Scientist: What are we binding, and what does the starting design look like?

Colleague: The target is a HicB-like antitoxin domain-containing protein, possibly just one domain of it. The binder is a 71-residue minibinder.

Target sequence: MSKIHDVIYPAIFTEEEGGLWSVEFPDIKNAVTQGDSVEDAYRMAVELLSAMVYDDIKAGKELPKPSQVGEVPHADNEFVTLVSSRVAAVSASESYVRVNCTLPEWMKAEAAAANIDFSKTLQEGLREKLGIDR
Starting binder: MLEEFFKQLPEKYRKKFEDYVKNNDYTVEEWEEGKYRVVDYEFDDGGFIKLYFDKKTGKLAEYMARIMINN

The predicted pose of the binder on its target:
């Protein structure tokens, strides 16, 4: 049972006034993002796609079938490209397991004094190392 | 806050998003991320509107939004 979902969907980037770019996905209804550069718009599009995929997987919904990038119609002020995301999600309750690890004594003491949750911190680090976008 | 968002939305989405906000309950949370003040509207049905305002200019610089289709 895979917890990791690699997805790729075409997105339409539209040049707006003032150097702004809006992005929408033909396969995702009622969702839109905007950035203040094409690069920022791409980042926002990944985040939007990641959120949609996460929510749909958690709700037990099937993901929409991606359109073919070459078949997506677009206007003269638009271009179409692929946006990919790597999402970790399951529709059932997550199972947790114990792991054993060791820390330098000073690190444990400082983290405990700061009320740092070791399990949450480890999960955040592992998500980053695994390249998980959501 | 949402007034700036509605002004920047592509025309084809504006009424749909305005009606959604009017007819659905939500919570609002604010925080800072680097040069941005972030305002996040989370709707009870799973929709969201997340706005990124540049702290120096006060302008809406980035956003992402999704409203739920059915209903």
């Amino acid at each position: 049972m895979s917890k990791i979902h690699d997805v790729i969907y075409p997105a339409i980037f539209t040049e707006e006034e003032g150097g702004l770019w809006s992005v929408e996905f033909p396969d995702i209804k009622n969702a839109v993002t905007q950035g203040d550069s094409v690069e920022d718009a791409y980042r926002m599009a990944v985040e939007l796609l990641s959120a949609m995929v996460y929510d749909d997987i958690k709700a037990g919904k099937e993901l929409p079938k991606p359109s073919q990038v070459g078949e997506v119609p677009h206007a003269d002020n638009e271009f179409v490209t692929l946006v990919s995301s790597r999402v970790a999600a399951v529709s059932a309750s997550e199972s947790y397991v114990r792991v054993n690890c060791t820390l330098p004594e000073w690190m444990k003491a400082e983290a405990a004094a700061a009320n740092i949750d070791f399990s949450k911190t480890l999960q955040e680090g592992l998500r980053e190392k695994l390249g998980i976008d959501r | 806050m949402l007034e700036e968002f509605f002004k920047q939305l592509p025309e084809k989405y504006r009424k749909k998003f305005e009606d959604y906000v009017k007819n659905n309950d939500y919570t609002v949370e604010e925080w800072e991320e680097g040069k941005y003040r972030v305002v996040d509207y989370e709707f009870d049905d799973g929709g969201f509107i997340k706005l990124y305002f540049d702290k120096k200019t006060g302008k809406l610089a980035e956003y992402m939004a999704r409203i739920m289709i059915n209903n």

Colleague: The binder's fourth strand runs beside a target strand, with Tyr63 and Ala65 pairing backbone to backbone with the target's Gln34 and Val32. Its second helix sits over the target's Glu24, Asn30 and Val32, while Phe48, Tyr52 and Met64 rest on a target helix around Met44, Leu48 and Ala51. All of this is modelled: nobody has made or tested any of these binders, and every effect on binding is a prediction.

Scientist: First step, in helix 2. Does Tyr13Met weaken the interaction between the binder and the target?

Colleague: No, the interaction is predicted to be essentially unaffected, so the starting design remains the current lead. Tyr13 hydrogen-bonds to the target's Glu24 and packs against Val32. Met13 loses that hydrogen bond but lies against both residues, and this contact probably compensates.

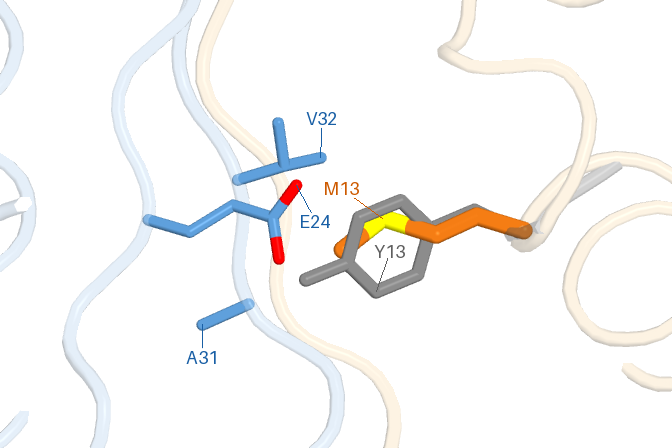
Close-up of Tyr13Met with the target's Glu24, Ala31 and Val32; the old side chain is gray, the new one orange and the target's residues blue. The close-ups each come from a single predicted structure, whose polar contacts are dashed; the text follows the consensus of the predictions, so the two can differ.

Scientist: Next, helix 1. Is Gln8Tyr likely to make the binder stickier toward the target?

Colleague: No, it is predicted to be less sticky, and the current lead stands. Gln8 hydrogen-bonds to the target's Gln34; Tyr8 only grazes that residue. The bulkier ring probably doesn't settle well here.

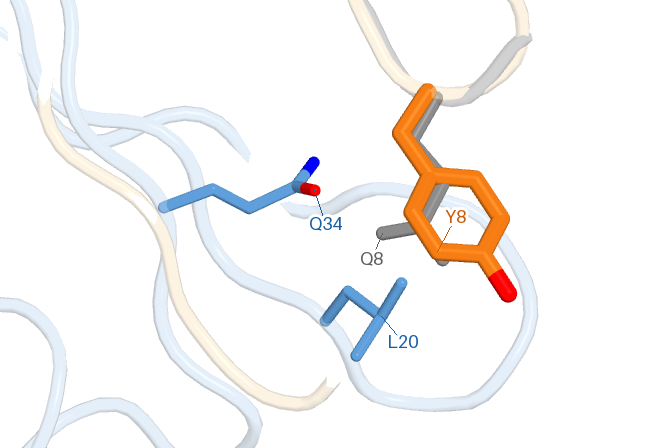
Close-up of Gln8Tyr with the target's Leu20 and Gln34.

Scientist: Same position, smaller side chain: if I introduce Gln8Val, does binding go down?

Colleague: No, it is expected to hold steady, which leaves the current lead in place. Val8 packs on the target's Leu20, and its backbone hydrogen-bonds to Gln34. A greasy contact seems to make up for the polar one Gln8 had.

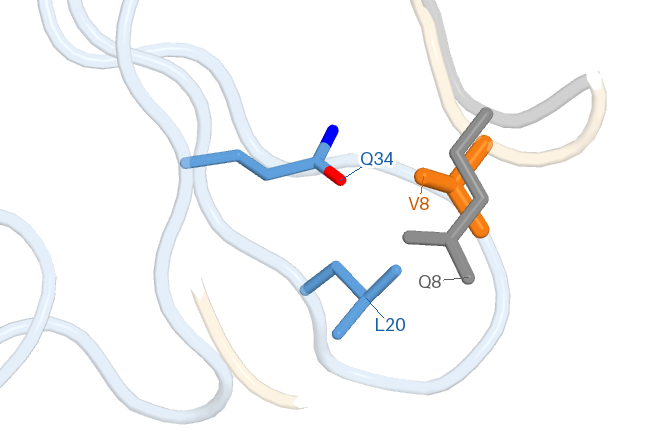
Close-up of Gln8Val with the target's Leu20 and Gln34.

Scientist: Now strand 4, right at the strand pairing. Does Ala65Leu make the binder stick better to the target?

Colleague: No, it makes predicted binding much worse, so it is dropped. The contacts at the site don't show why: Leu65 keeps Ala65's backbone pairing with the target's Val32 and even adds packing on it. Elsewhere, Gln8 loses its hydrogen bond to Gln34 and Ile69 its packing on Asn30. Perhaps the larger side chain is hard to accommodate.

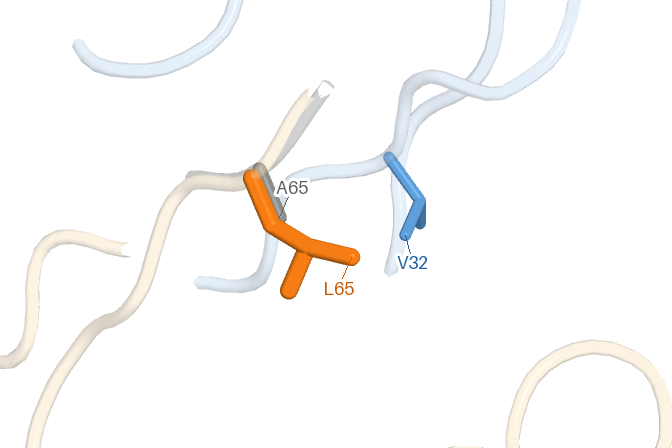
Close-up of Ala65Leu with the target's Val32.

Scientist: Over to strand 3. Does Tyr52Phe weaken the interaction?

Colleague: No, the prediction is essentially unchanged, and so is the current lead. Tyr52 and Phe52 both pack on the target's Met44. The ring appears to do the work there, with little owed to the hydroxyl.

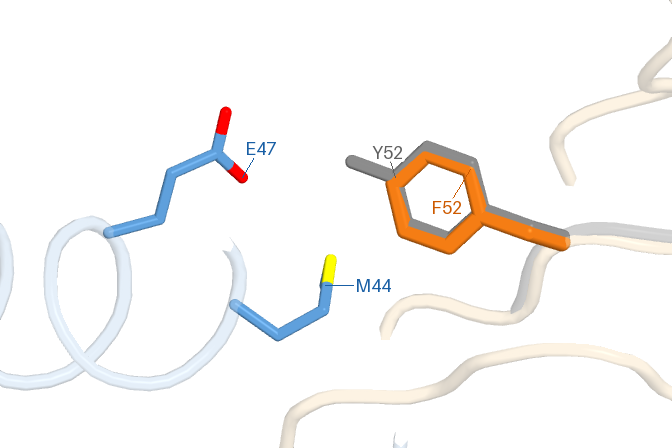
Close-up of Tyr52Phe with the target's Met44 and Glu47.

Scientist: Back to helix 2, one position past Lys16. Is Phe17Tyr likely to make the binder stickier?

Colleague: Yes, it is predicted to be stickier, and it becomes the current lead. Phe17 makes only slight contact with the target's Asn30 and Val32. Tyr17 packs on Val32 and its side chain hydrogen-bonds to Asn30's backbone. An aromatic ring with a polar end probably suits this mixed spot.

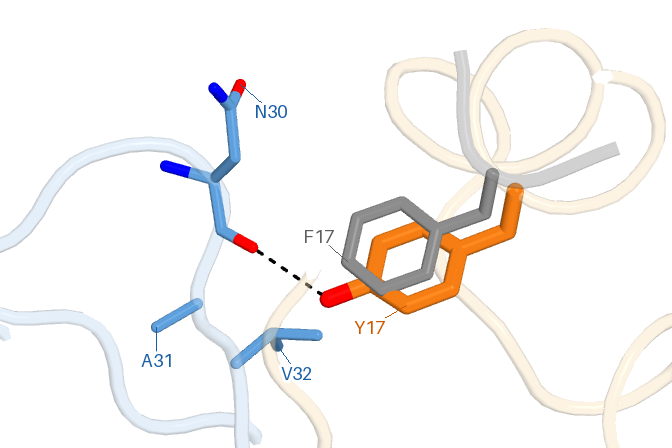
Close-up of Phe17Tyr with the target's Asn30, Ala31 and Val32.

Scientist: With Tyr17 in place, if I introduce Tyr17Arg, does binding go down?

Colleague: Yes, it is predicted to drop, so Tyr17 stays. Arg17 still hydrogen-bonds to Asn30's backbone and packs on Asn30, but it gives up Tyr17's packing on Val32. That suggests the hydrogen bond alone isn't enough.

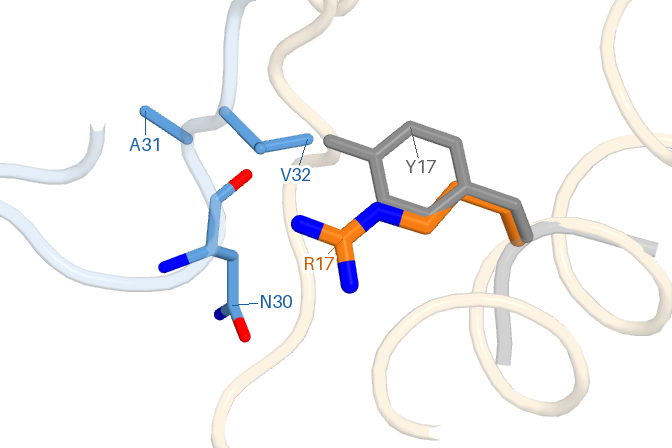
Close-up of Tyr17Arg with the target's Asn30, Ala31 and Val32.

Scientist: And near the binder's C-terminal end, in a loop, does Ile69Gln make it stick better?

Colleague: No, predicted binding stays roughly where it was, and the current lead is kept. Ile69 only brushes the target's Asn30, and Gln69 does little more against Lys29 and Asn30. With so little contact either way, a small effect makes sense.

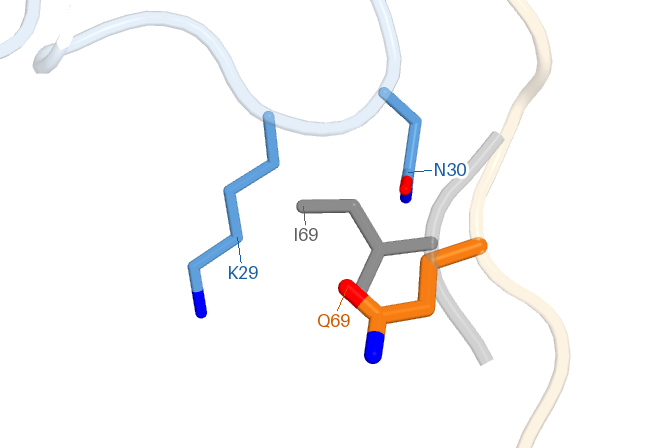
Close-up of Ile69Gln with the target's Lys29 and Asn30.

Scientist: Position 17 again, with something small. Does Tyr17Ser weaken the interaction?

Colleague: Yes, the model has it weakening a great deal, so Tyr17 is retained. Ser17 has no lasting contact with the target: both the hydrogen bond to Asn30's backbone and the packing on Val32 are gone. The side chain is probably too short.

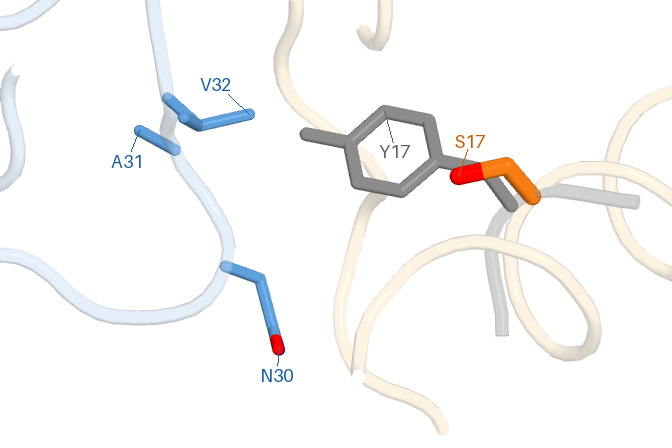
Close-up of Tyr17Ser with the target's Asn30, Ala31 and Val32.

Scientist: Let me revisit helix 1 now that the background has Tyr17. Is Gln8Tyr likely to make this version stickier?

Colleague: No, it is predicted to be far less sticky, and the current lead keeps Gln8. Here Gln8 bonds to the target's Gln34 through both side chain and backbone. Tyr8 loses both and merely skims Leu20 and Gln34. Ala61's backbone pairing with Asp36 also disappears. Again, the large ring seems a poor fit.

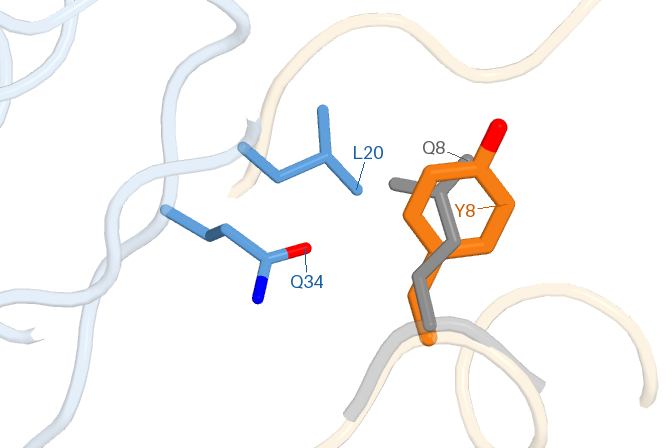
Close-up of Gln8Tyr, in the Tyr17 background, with the target's Leu20 and Gln34.

Scientist: At the far end of strand 4, if I introduce Arg66Met, does binding go down?

Colleague: No, it is expected to hold steady, with no change of lead. In this model Arg66 packs on the target's Ala31, and Met66 packs on Ala31 and Met52. Nonpolar contact seems to serve as well as the charged side chain.

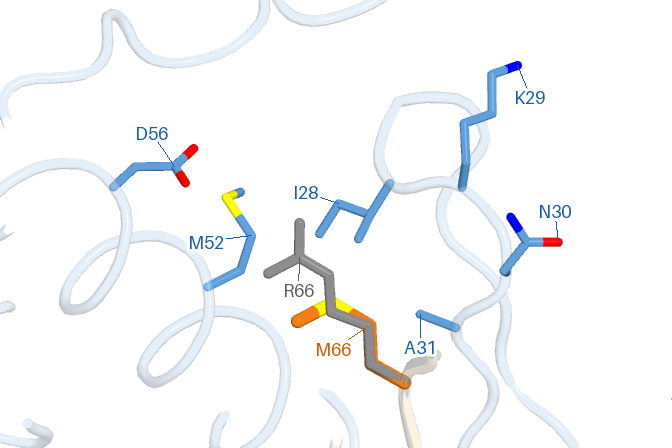
Close-up of Arg66Met with the target's Ile28, Lys29, Asn30, Ala31, Met52 and Asp56.

Scientist: In strand 3, facing the target's helix, does Phe48His make the binder stick better?

Colleague: No, predicted binding is about level, and the current lead still carries Phe48. Phe48 packs on the target's Ala51, whereas His48 holds no steady contact. New packing by the binder's Pro10 on Val32 and Ile69 on Asn30 may offset the loss.

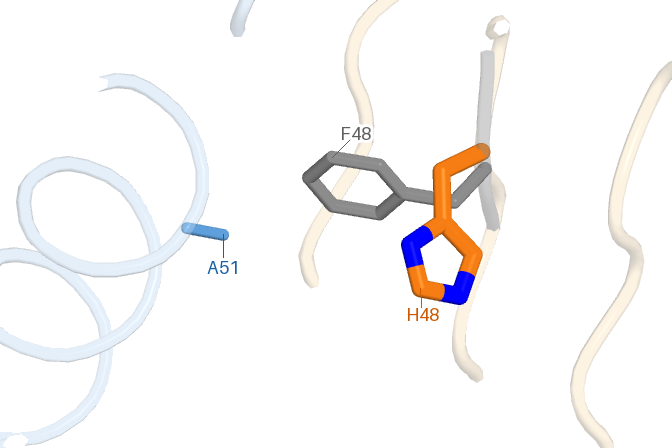
Close-up of Phe48His with the target's Ala51.

Scientist: Also in strand 3, does Tyr52Ile weaken the interaction?

Colleague: No, it is predicted to leave binding essentially unaffected, and the current lead is unchanged. Tyr52 packs on the target's Met44 and hydrogen-bonds to Glu47; Ile52 just touches Met44. Contact loss without a penalty suggests this position contributes little.

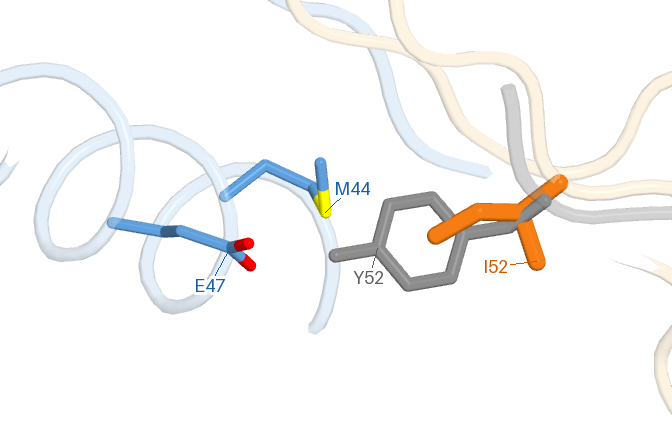
Close-up of Tyr52Ile with the target's Met44 and Glu47.

Scientist: Now the start of strand 4. Is Ala61Arg likely to make the binder stickier?

Colleague: Yes, it is predicted to be stickier, and it becomes the current lead. Ala61 offers only a backbone pairing with the target's Asp36. Arg61 forms a salt bridge with Asp36, packs on it and on Leu20, and hydrogen-bonds to Gln34 through its backbone. Positive charge beside an acidic residue is the likely reason.

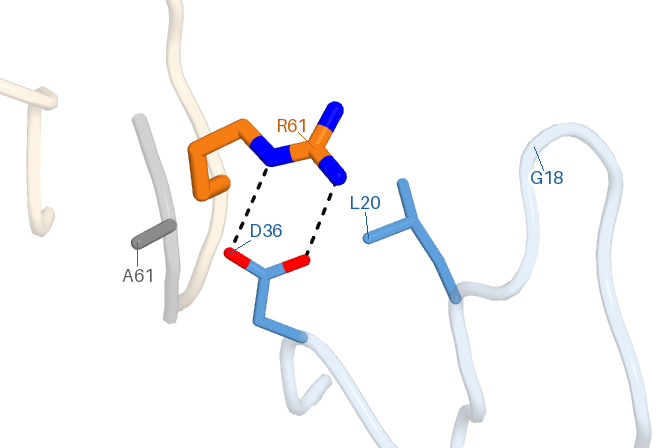
Close-up of Ala61Arg with the target's Gly18, Leu20 and Asp36.

Scientist: On that new background, if I introduce Tyr13Val, does binding go down?

Colleague: Yes, it is predicted to drop, so Tyr13 remains. Tyr13 hydrogen-bonds to the target's Glu24 and packs on Glu24 and Val32; Val13 has only a faint touch on Val32. It is probably too small to cover both.

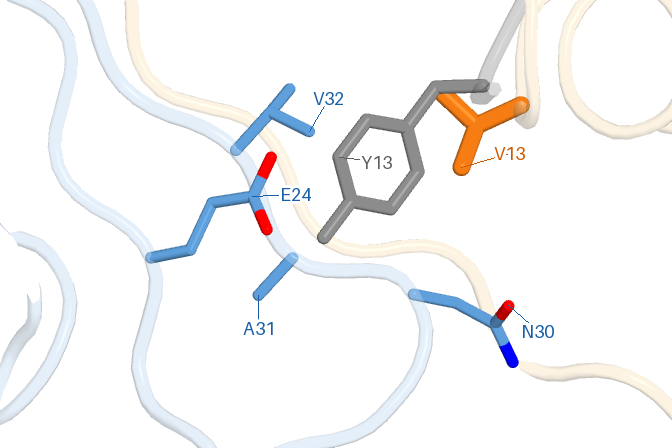
Close-up of Tyr13Val with the target's Glu24, Asn30, Ala31 and Val32.

Scientist: And right beside Arg61, does Glu62Arg make the binder stick better?

Colleague: Yes, it improves predicted binding and takes over as the current lead. Glu62 packs on the target's Gly35 and Asp36 and hydrogen-bonds to Asp36's backbone, but its negative charge sits near Asp36 and Asp40. Arg62 instead forms a salt bridge with Asp40 and packs on Asp40 and Met44. Swapping repulsion for attraction probably outweighs the loss of the binder's Lys50 salt bridge with Glu47.

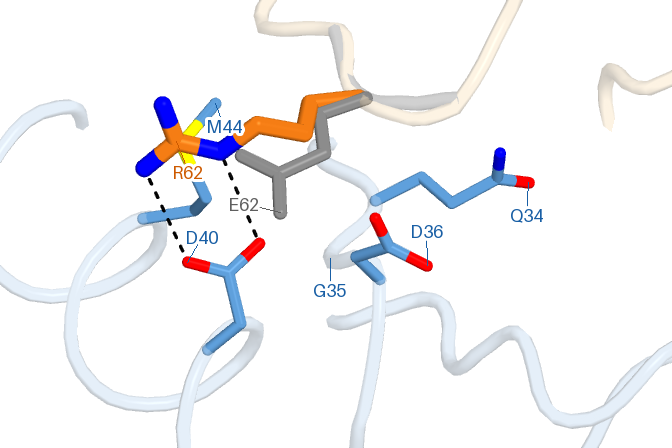
Close-up of Glu62Arg with the target's Gln34, Gly35, Asp36, Asp40 and Met44.

Scientist: So where does that leave us?

Colleague: That was the last step, so the best design overall is the start plus Phe17Tyr+Ala61Arg+Glu62Arg. It is predicted to bind far better than the starting design, and its modelled interface is a confident one.

Final binder: MLEEFFKQLPEKYRKKYEDYVKNNDYTVEEWEEGKYRVVDYEFDDGGFIKLYFDKKTGKLRRYMARIMINN

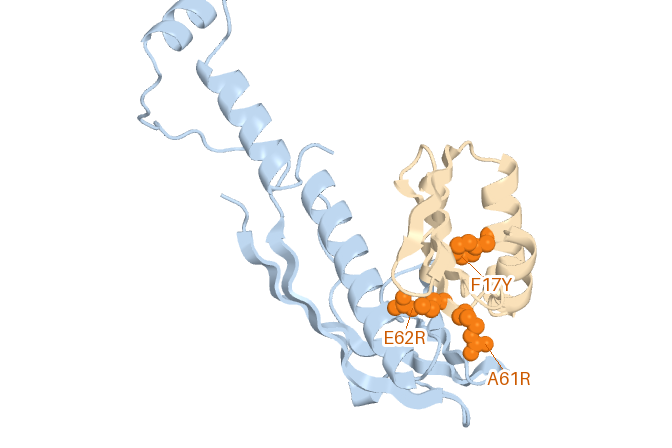
The whole final complex, with the target pale blue, the binder pale orange and the side chains that differ from the start shown as orange spheres.

Scientist: What does this target want from a binder, then?

Colleague: The predictions favor positive charge at positions 61 and 62, where arginines meet the target's Asp36 and Asp40; a negative side chain there is best avoided. Position 17 favors tyrosine, which both packs on Val32 and hydrogen-bonds to Asn30's backbone. Phenylalanine, arginine and serine each fall short of that pair of contacts.

Scientist: And the other positions?

Colleague: Position 13 wants a side chain long enough to cover Glu24 and Val32: tyrosine or methionine serves, valine doesn't. Position 8 takes glutamine or valine near Gln34 but not bulky tyrosine. Keep alanine at 65, in the strand pairing; leucine is predicted to cost a lot, for reasons the contacts leave unclear. Positions 48, 52, 66 and 69 look forgiving of the changes tried, though each was tested with only one or two replacements, and all of it awaits a real experiment.